Target, a DUF4911 domain-containing protein from Syntrophothermus: MAKRYRGDSRLARVEPNPSPGHTLKLRVSPDNVHFLMAIMEGYSHLAFPAQVNPKEGKIILHTTPPHRFDLQAIVNHLAFAVEVE

Starting design, an 88-residue minibinder: QELRLSFRVKESRERKSDGRIYRRDVAEFRDLNSGRRFDGFVNVLSEDGKEVEAMVHLRDLSNPSKPPVSYWVDPADVESGEIRVREQ

Co-folded model of the target and the binder:
């Protein structure tokens, strides 16, 4: 597997407790979690999924304040409903 | 507006999860009606060897300030190489 997968230090070392502007909490139908995750793979420069609860359709993205607006615009234009908390 | 998209796949990847296969095709798209160009990807879900759902995610290269948009599409259209969607 490529080093990027295992060497992404943001994913490997994250999670003590990002500030509120660095997270985006999403709710989506459980049936659409895999499509949401496939979309987010195309935007790894904007955000990383820190928590995924597929049974409840709850996703927490880690992002940064400059990218948060772009992320909200993306999730508001998907083929399925996504709620942002 | 109705978009009639031809597309060329640049890169394709599959993942298996829970008896399902998820394919992601990174592609360039062109609307055959207007000549507008998009980039993005097609996601196809297969179960039991059948393609059951598909979605296209489009970024309009002529209007890069607009957010990208996703649409549900017929998997048969993906396999035929021409996708039709009604733009918002």
């Amino acid at each position: 597997m490529a080093k990027r997968y295992r060497g992404d230090s943001r994913l490997a070392r994250v999670e003590p407790n990002p500030s509120p502007g660095h997270t985006l909490k999403l709710r989506v139908s459980p049936d659409n979690v895999h499509f949401l995750m496939a979309i987010m793979e195309g935007y790894s420069h904007l955000a990383f999924p820190a928590q995924v609860n597929p049974k409840e359709g709850k996703i927490i993205l880690h992002t940064t304040p400059p990218h948060r607006f772009d992320l909200q615009a993306i999730v508001n234009h998907l083929a399925f409903a996504v709620e942002v908390e | 507006q109705e978009l009639r998209l031809s597309f060329r796949v640049k890169e394709s990847r599959e993942r298996k999860s829970d008896g399902r296969i998820y394919r992601r095709d990174v592609a360039e798209f062109r609307d055959l009606n207007s000549g507008r160009r998009f980039d993005g990807f097609v996601n196809v879900l297969s179960e039991d060897g059948k393609e059951v759902e598909a979605m296209v995610h489009l970024r309009d290269l002529s209007n890069p300030s607009k957010p990208p948009v996703s649409y549900w599409v017929d998997p048969a259209d993906v396999e035929s190489g021409e996708i039709r969607v009604r733009e918002q």

The site took in a helical stretch of the target running from Asp31 to Gly42, the loop residue Tyr43, and a second helical stretch (Ala73, Ile74, His77) leading into the loop Leu78 to Phe80. The binder met it mostly with its β-strands. All structures and binding effects here came from computation, not experiment. Every change was made in the binder, and each mutant was built from the running best and compared with it.

Pro67Val replaced a loop proline that rested against the target's Ala73 and His77. Predicted binding was essentially unchanged, so the starting design remained the running best. Although the pose shifted, valine touched the same two residues, suggesting that another compact nonpolar side chain could serve here.

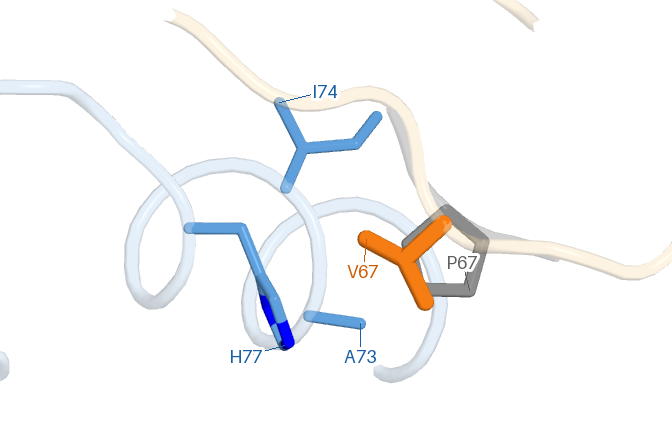
Pro67Val beside Ala73, Ile74 and His77, with the old side chain gray, the new one orange and target residues blue. Only one of the repeated predictions is pictured each time, with dashes for its possible hydrogen bonds; the text counts only contacts that most of the models share.

Ser70Tyr altered a strand 6 residue that lay against the target's Leu78 and Ala79 and shared a backbone hydrogen bond with its His77. The mutant was predicted to bind worse. It could not be placed reliably on the target, perhaps because a large ring did not fit where the backbones met.

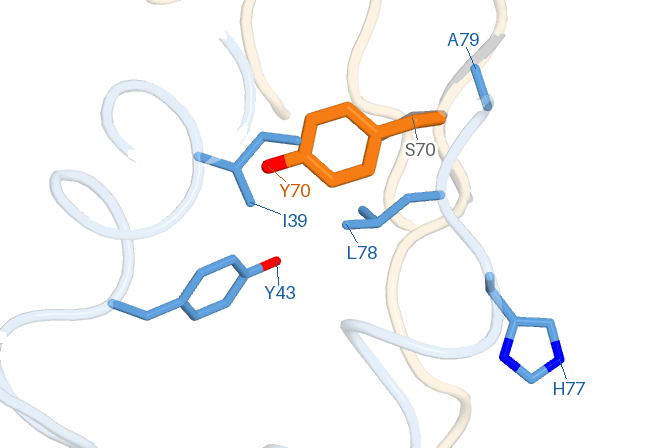
Ser70Tyr, overlaid on the earlier pose, with target Ile39, Tyr43 and His77 to Ala79.

Arg13Leu exchanged a strand 1 arginine that formed a salt bridge with the target's Glu41. This was expected to hurt binding. The mutant's position was uncertain, but leucine has no charge to offer a carboxylate, which may explain the loss.

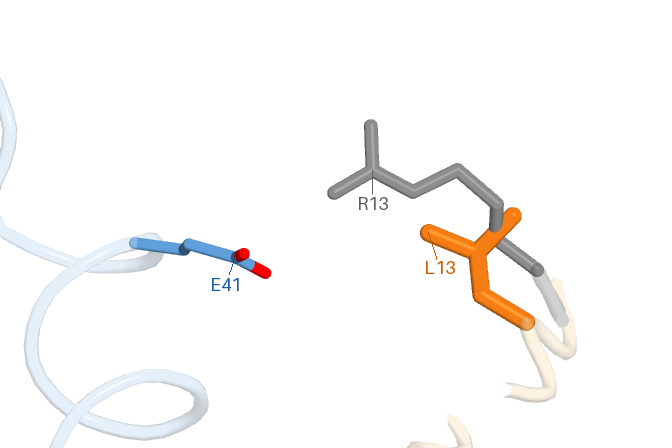
Arg13Leu near target Glu41.

Glu53Arg reversed the charge of a strand 5 residue lying on the target's Phe35. Predicted binding was much stronger, and this became the running best. Arginine kept the Phe35 contact and hydrogen-bonded to the target's Asn32. The pose shifted too, bringing binder His57 against target Ile39 and giving binder Ser70 a second backbone hydrogen bond, to target Ala79. A long, positive hydrogen-bond donor probably suited this spot, near the target's acidic Asp31, better than glutamate had.

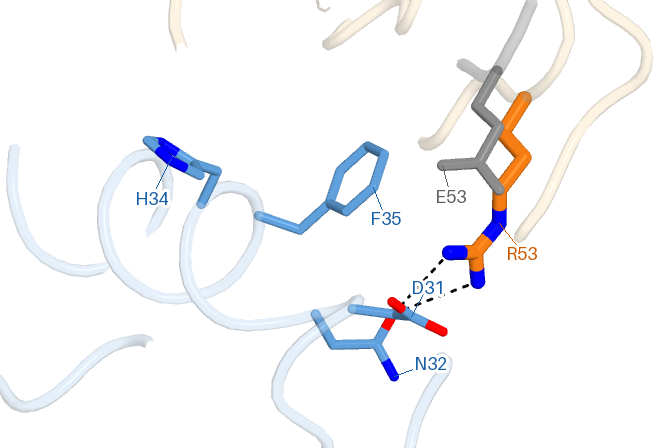
Glu53Arg with target Asp31, Asn32, His34 and Phe35.

Arg13Lys put another basic residue in place of the arginine paired with the target's Glu41. Predicted binding stayed about level, and arginine was retained. Lysine only grazed Glu41. Taken with the leucine result, this suggested that a nearby positive charge mattered more than a close salt bridge.

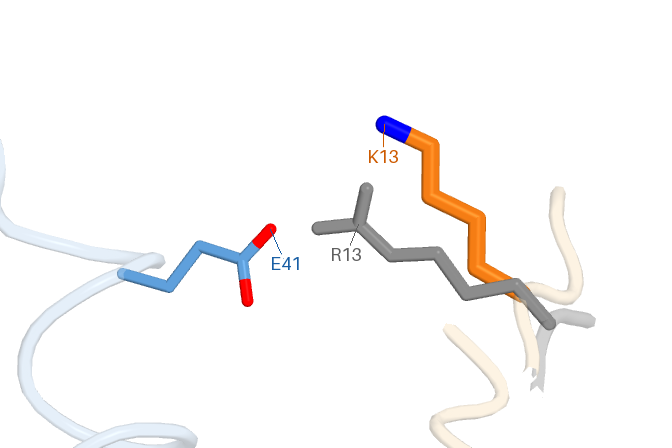
Arg13Lys near target Glu41.

Arg53His replaced the arginine that bonded to the target's Asn32 and covered its Phe35. The change was predicted to diminish binding sharply. No dependable pose emerged; histidine, shorter and mostly neutral, presumably could not do both jobs.

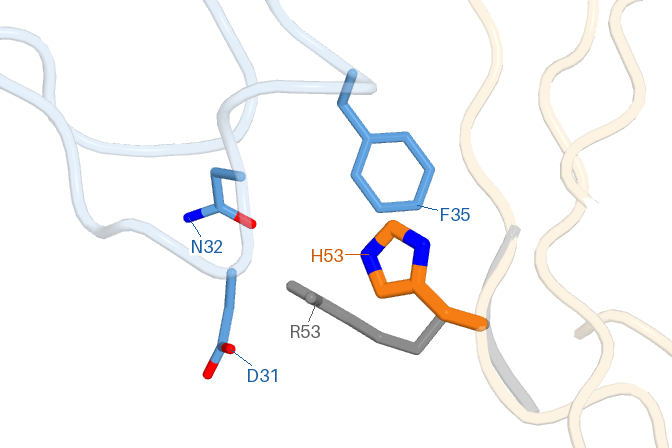
Arg53His, overlaid on the earlier pose, with target Asp31, Asn32 and Phe35.

In His57Lys, the original strand 5 histidine touched the target's Ile39 and Tyr43 and hydrogen-bonded to the latter. Predicted binding was greatly reduced, and the binder's placement became uncertain. This largely nonpolar corner may have suited a compact, hydrogen-bonding ring better than a flexible, charged chain.

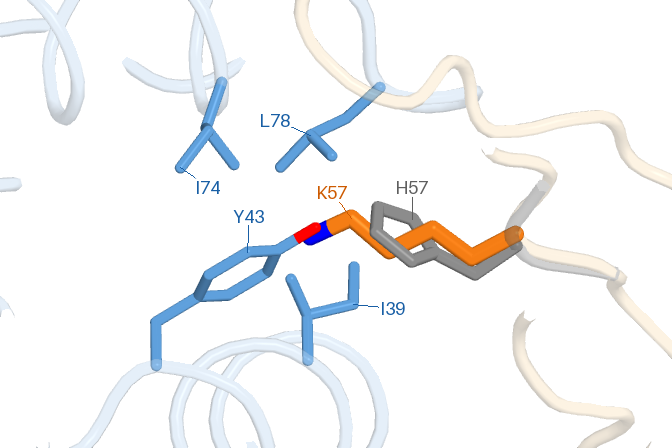
His57Lys, overlaid on the earlier pose, with target Ile39, Tyr43, Ile74 and Leu78.

Tyr22Gln swapped out a strand 2 ring that leaned on the target's His34 and Phe35. Predicted binding was weaker. Glutamine reached His34 alone, so the likely cost was the lost aromatic contact with Phe35.

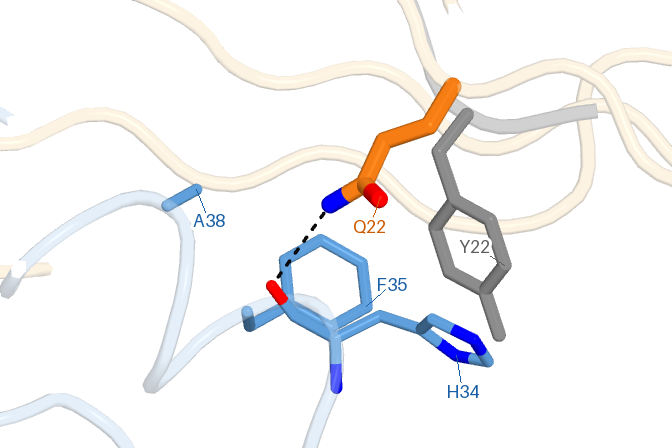
Tyr22Gln with target His34, Phe35 and Ala38.

Asn43Phe enlarged a strand 4 residue that touched the target's Phe35. This mutant was predicted to bind worse. The new ring reached the target's Phe35, Ala38 and Ile39, and binder Met55 gained the target's Ala79 and Phe80. However, binder Phe41 traded the target's Ala38 and Ile39 for Gly42, and binder Arg53 came off Phe35. The ring seemed to win its contacts by displacing its neighbors.

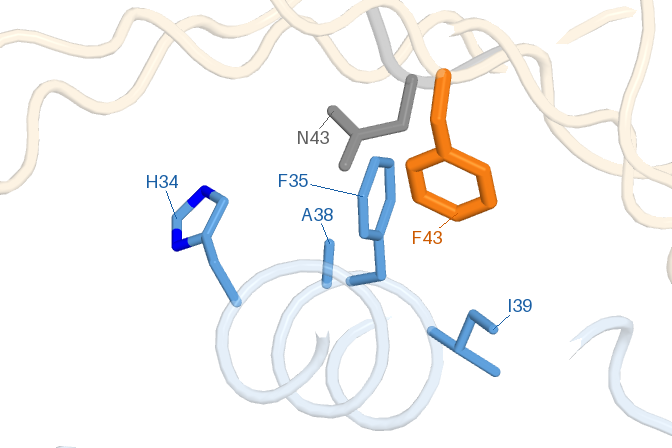
Asn43Phe with target His34, Phe35, Ala38 and Ile39.

Ser17Val changed a strand 1 serine that hydrogen-bonded to the target's His34. It was predicted to boost binding and was carried forward alongside Arg53. Valine packed against His34 instead. A nonpolar contact may have been worth more than a hydrogen bond that water could also supply, and valine generally favors strands.

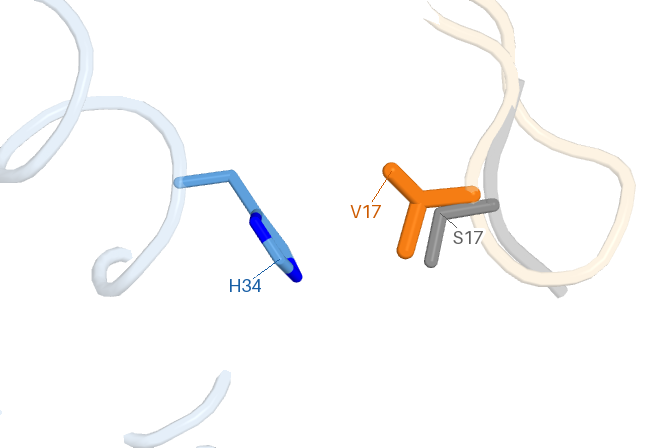
Ser17Val beside target His34.

Pro67Leu returned to the loop proline beside the target's Ala73 and His77. Predicted binding was reduced. Leucine touched the same pair, so the contacts did not explain the drop; since valine had been tolerated, the extra length may have been responsible.

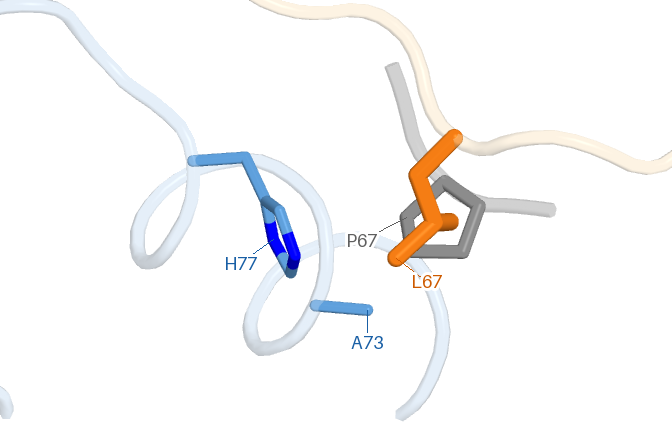
Pro67Leu with target Ala73 and His77.

Asn43Leu placed an aliphatic side chain where asparagine met the target's Phe35. Predicted binding hardly moved, and asparagine stayed. Leucine made the same contacts as phenylalanine had, with similar shifts at binder Phe41 and Met55, but left Arg53 on the target's Phe35. Binder Arg24 lost its hydrogen bond to the backbone of target Ala38. Gains and losses apparently canceled.

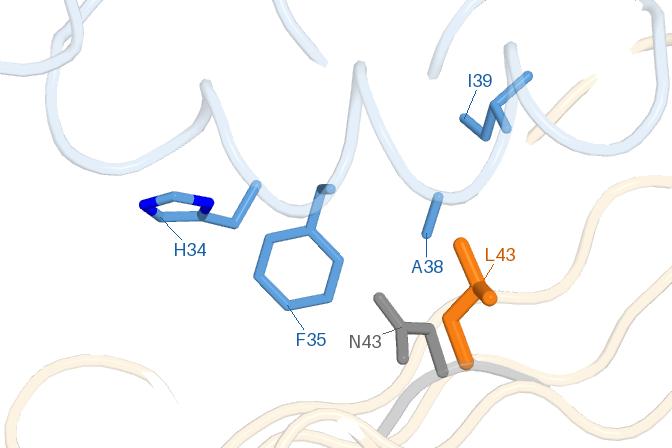
Asn43Leu with target His34, Phe35, Ala38 and Ile39.

Arg53Glu restored the original glutamate in place of the arginine contacting the target's Asn32 and Phe35. Predicted binding was far weaker, and no trustworthy pose was found. This mirrored the earlier gain, now with Val17 present, and was consistent with an acid being unwelcome near the target's Asp31.

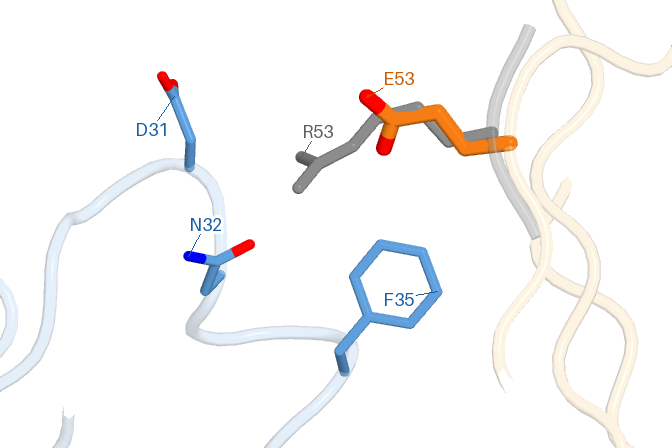
Arg53Glu with target Asp31, Asn32 and Phe35.

Ser70Leu revisited the serine that sat against the target's Leu78 and Ala79, by now with backbone hydrogen bonds to both His77 and Ala79. The mutant was predicted to bind much worse. As with tyrosine, its pose was unresolved, again suggesting too little room for a large side chain.

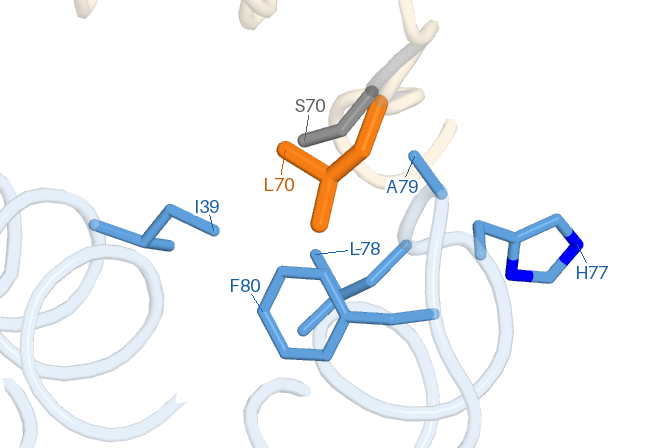
Ser70Leu, overlaid on the earlier pose, with target Ile39 and His77 to Phe80.

Tyr22Arg put a charge where tyrosine lay on the target's His34 and Phe35. This was expected to hurt binding badly. Arginine left both, touching the target's Ala38 and forming a salt bridge with its Glu41, while binder Arg13 lost its own bridge to that glutamate. Other contacts reshuffled as well. The new ion pair seemingly just replaced an old one, and, as with glutamine, the Phe35 contact was gone.

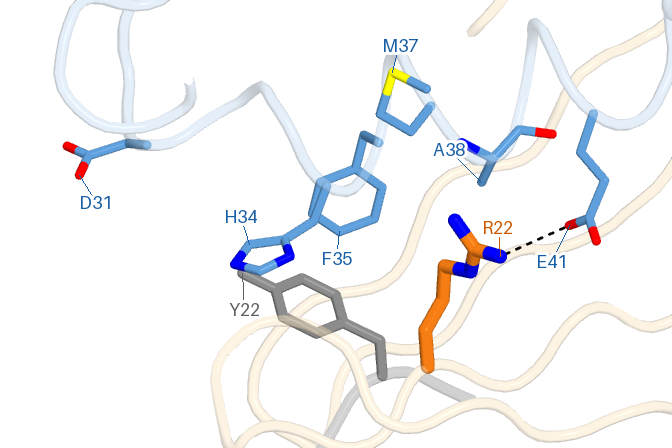
Tyr22Arg with target Asp31, His34, Phe35, Met37, Ala38 and Glu41.

Tyr71Ile changed a strand 6 residue that only brushed the target's Ala79. Predicted binding fell steeply. Isoleucine was just as marginal at the interface, and binder Val69 even gained contact with target His77, so the contacts gave no explanation. The tyrosine may have supported the binder's own fold.

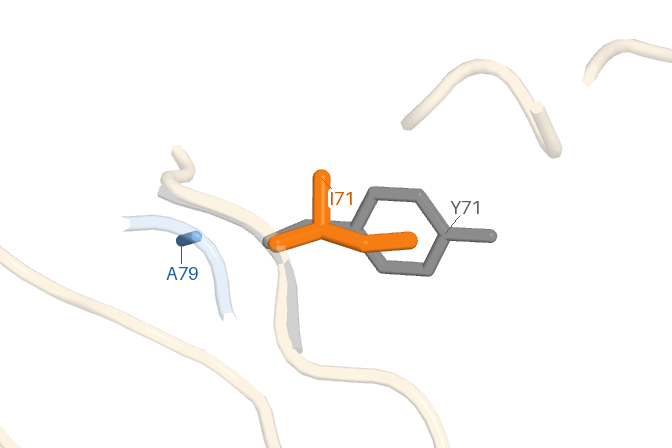
Tyr71Ile near target Ala79.

Arg53Ile substituted a branched, nonpolar side chain for the arginine spanning the target's Asn32 and Phe35. The change was predicted to diminish binding greatly, and the complex could not be modelled with any certainty. With histidine and glutamate also faring poorly, the position appeared to need arginine's combination of reach, positive charge and hydrogen bonding.

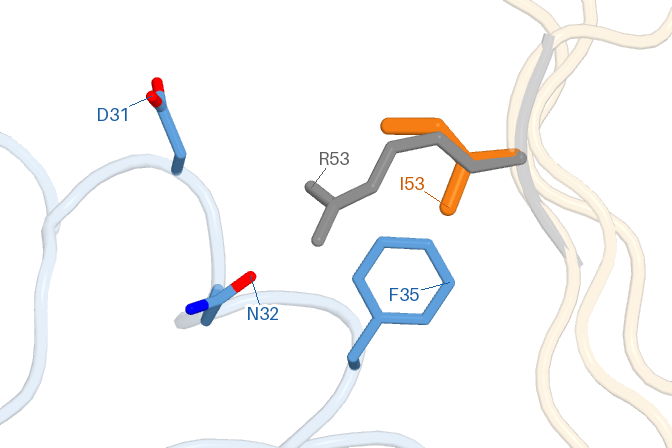
Arg53Ile, overlaid on the earlier pose, with target Asp31, Asn32 and Phe35.

Phe41Met replaced a strand 4 ring resting on the target's Ala38 and Ile39. Predicted binding was improved, and the mutant became the running best. Methionine itself touched only Ile39, but binder Met55 gained the target's Ala79 and Phe80, and binder Val69 gained its His77. The slimmer, flexible side chain may have let the sheet settle closer without giving up Ile39.

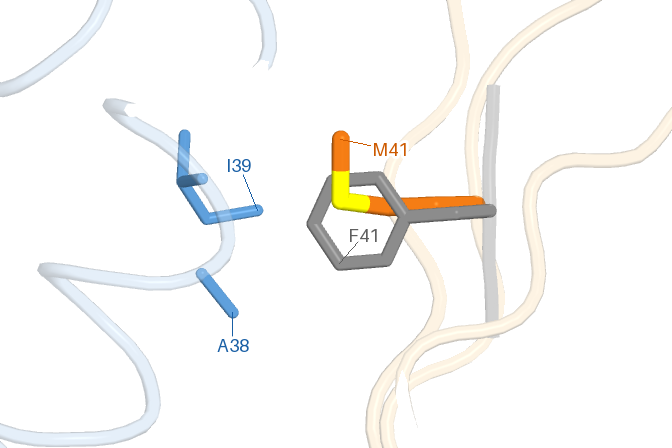
Phe41Met with target Ala38 and Ile39.

Trp72Leu shrank a strand 6 residue that covered the target's Phe35, Ala79 and Phe80 and hydrogen-bonded to the backbone of Ala79. Predicted binding was much weaker. Leucine kept only its packing against Ala79, and binder Met55 lost the target's Ile39 and Ala79. Tryptophan's broad ring and its hydrogen bond had probably held this nonpolar cluster together.

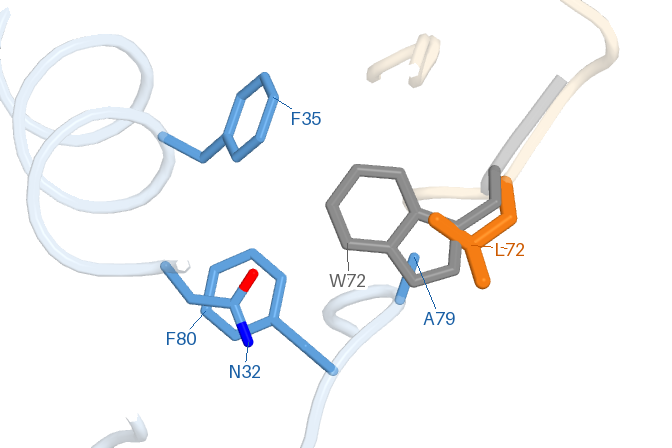
Trp72Leu with target Asn32, Phe35, Ala79 and Phe80.

The best design overall was Ser17Val+Phe41Met+Glu53Arg, which had a confidently modelled interface and was predicted to bind far better than the starting design: QELRLSFRVKESRERKVDGRIYRRDVAEFRDLNSGRRFDGMVNVLSEDGKEVRAMVHLRDLSNPSKPPVSYWVDPADVESGEIRVREQ

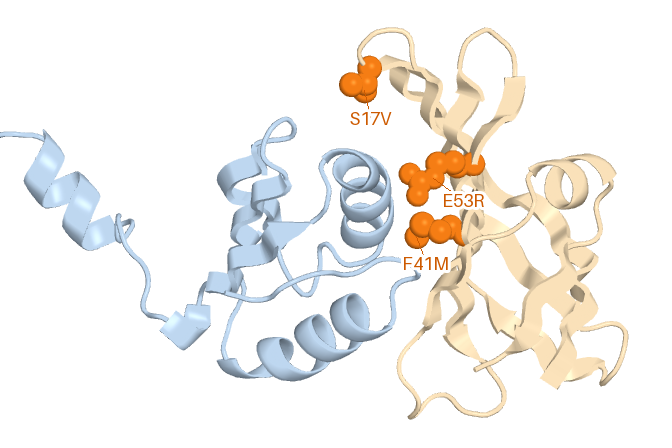
The final complex, with the target pale blue, the binder pale orange and the side chains that differ from the start as orange spheres.

The predictions favored a binder that surrounded the target's Phe35 with Tyr22, Arg53, Met55 and Trp72. Position 53 gave the largest gain and called for a long, positive side chain able to reach the target's Asn32, while positions 22 and 72 did best with their aromatic rings. Around that core, the models preferred a small nonpolar residue at 17 against target His34, a flexible nonpolar one at 41 against target Ile39, histidine at 57 for target Tyr43, and a positive charge at 13 near target Glu41. Position 70 appeared to need a small side chain where the backbones paired, and 67 a compact one. The changes predicted to be worth avoiding were bulk at 67 or 70, phenylalanine at 43, arginine at 22, lysine at 57, an acidic or shorter residue at 53, and isoleucine in place of Tyr71, despite that residue's slight contact with the target.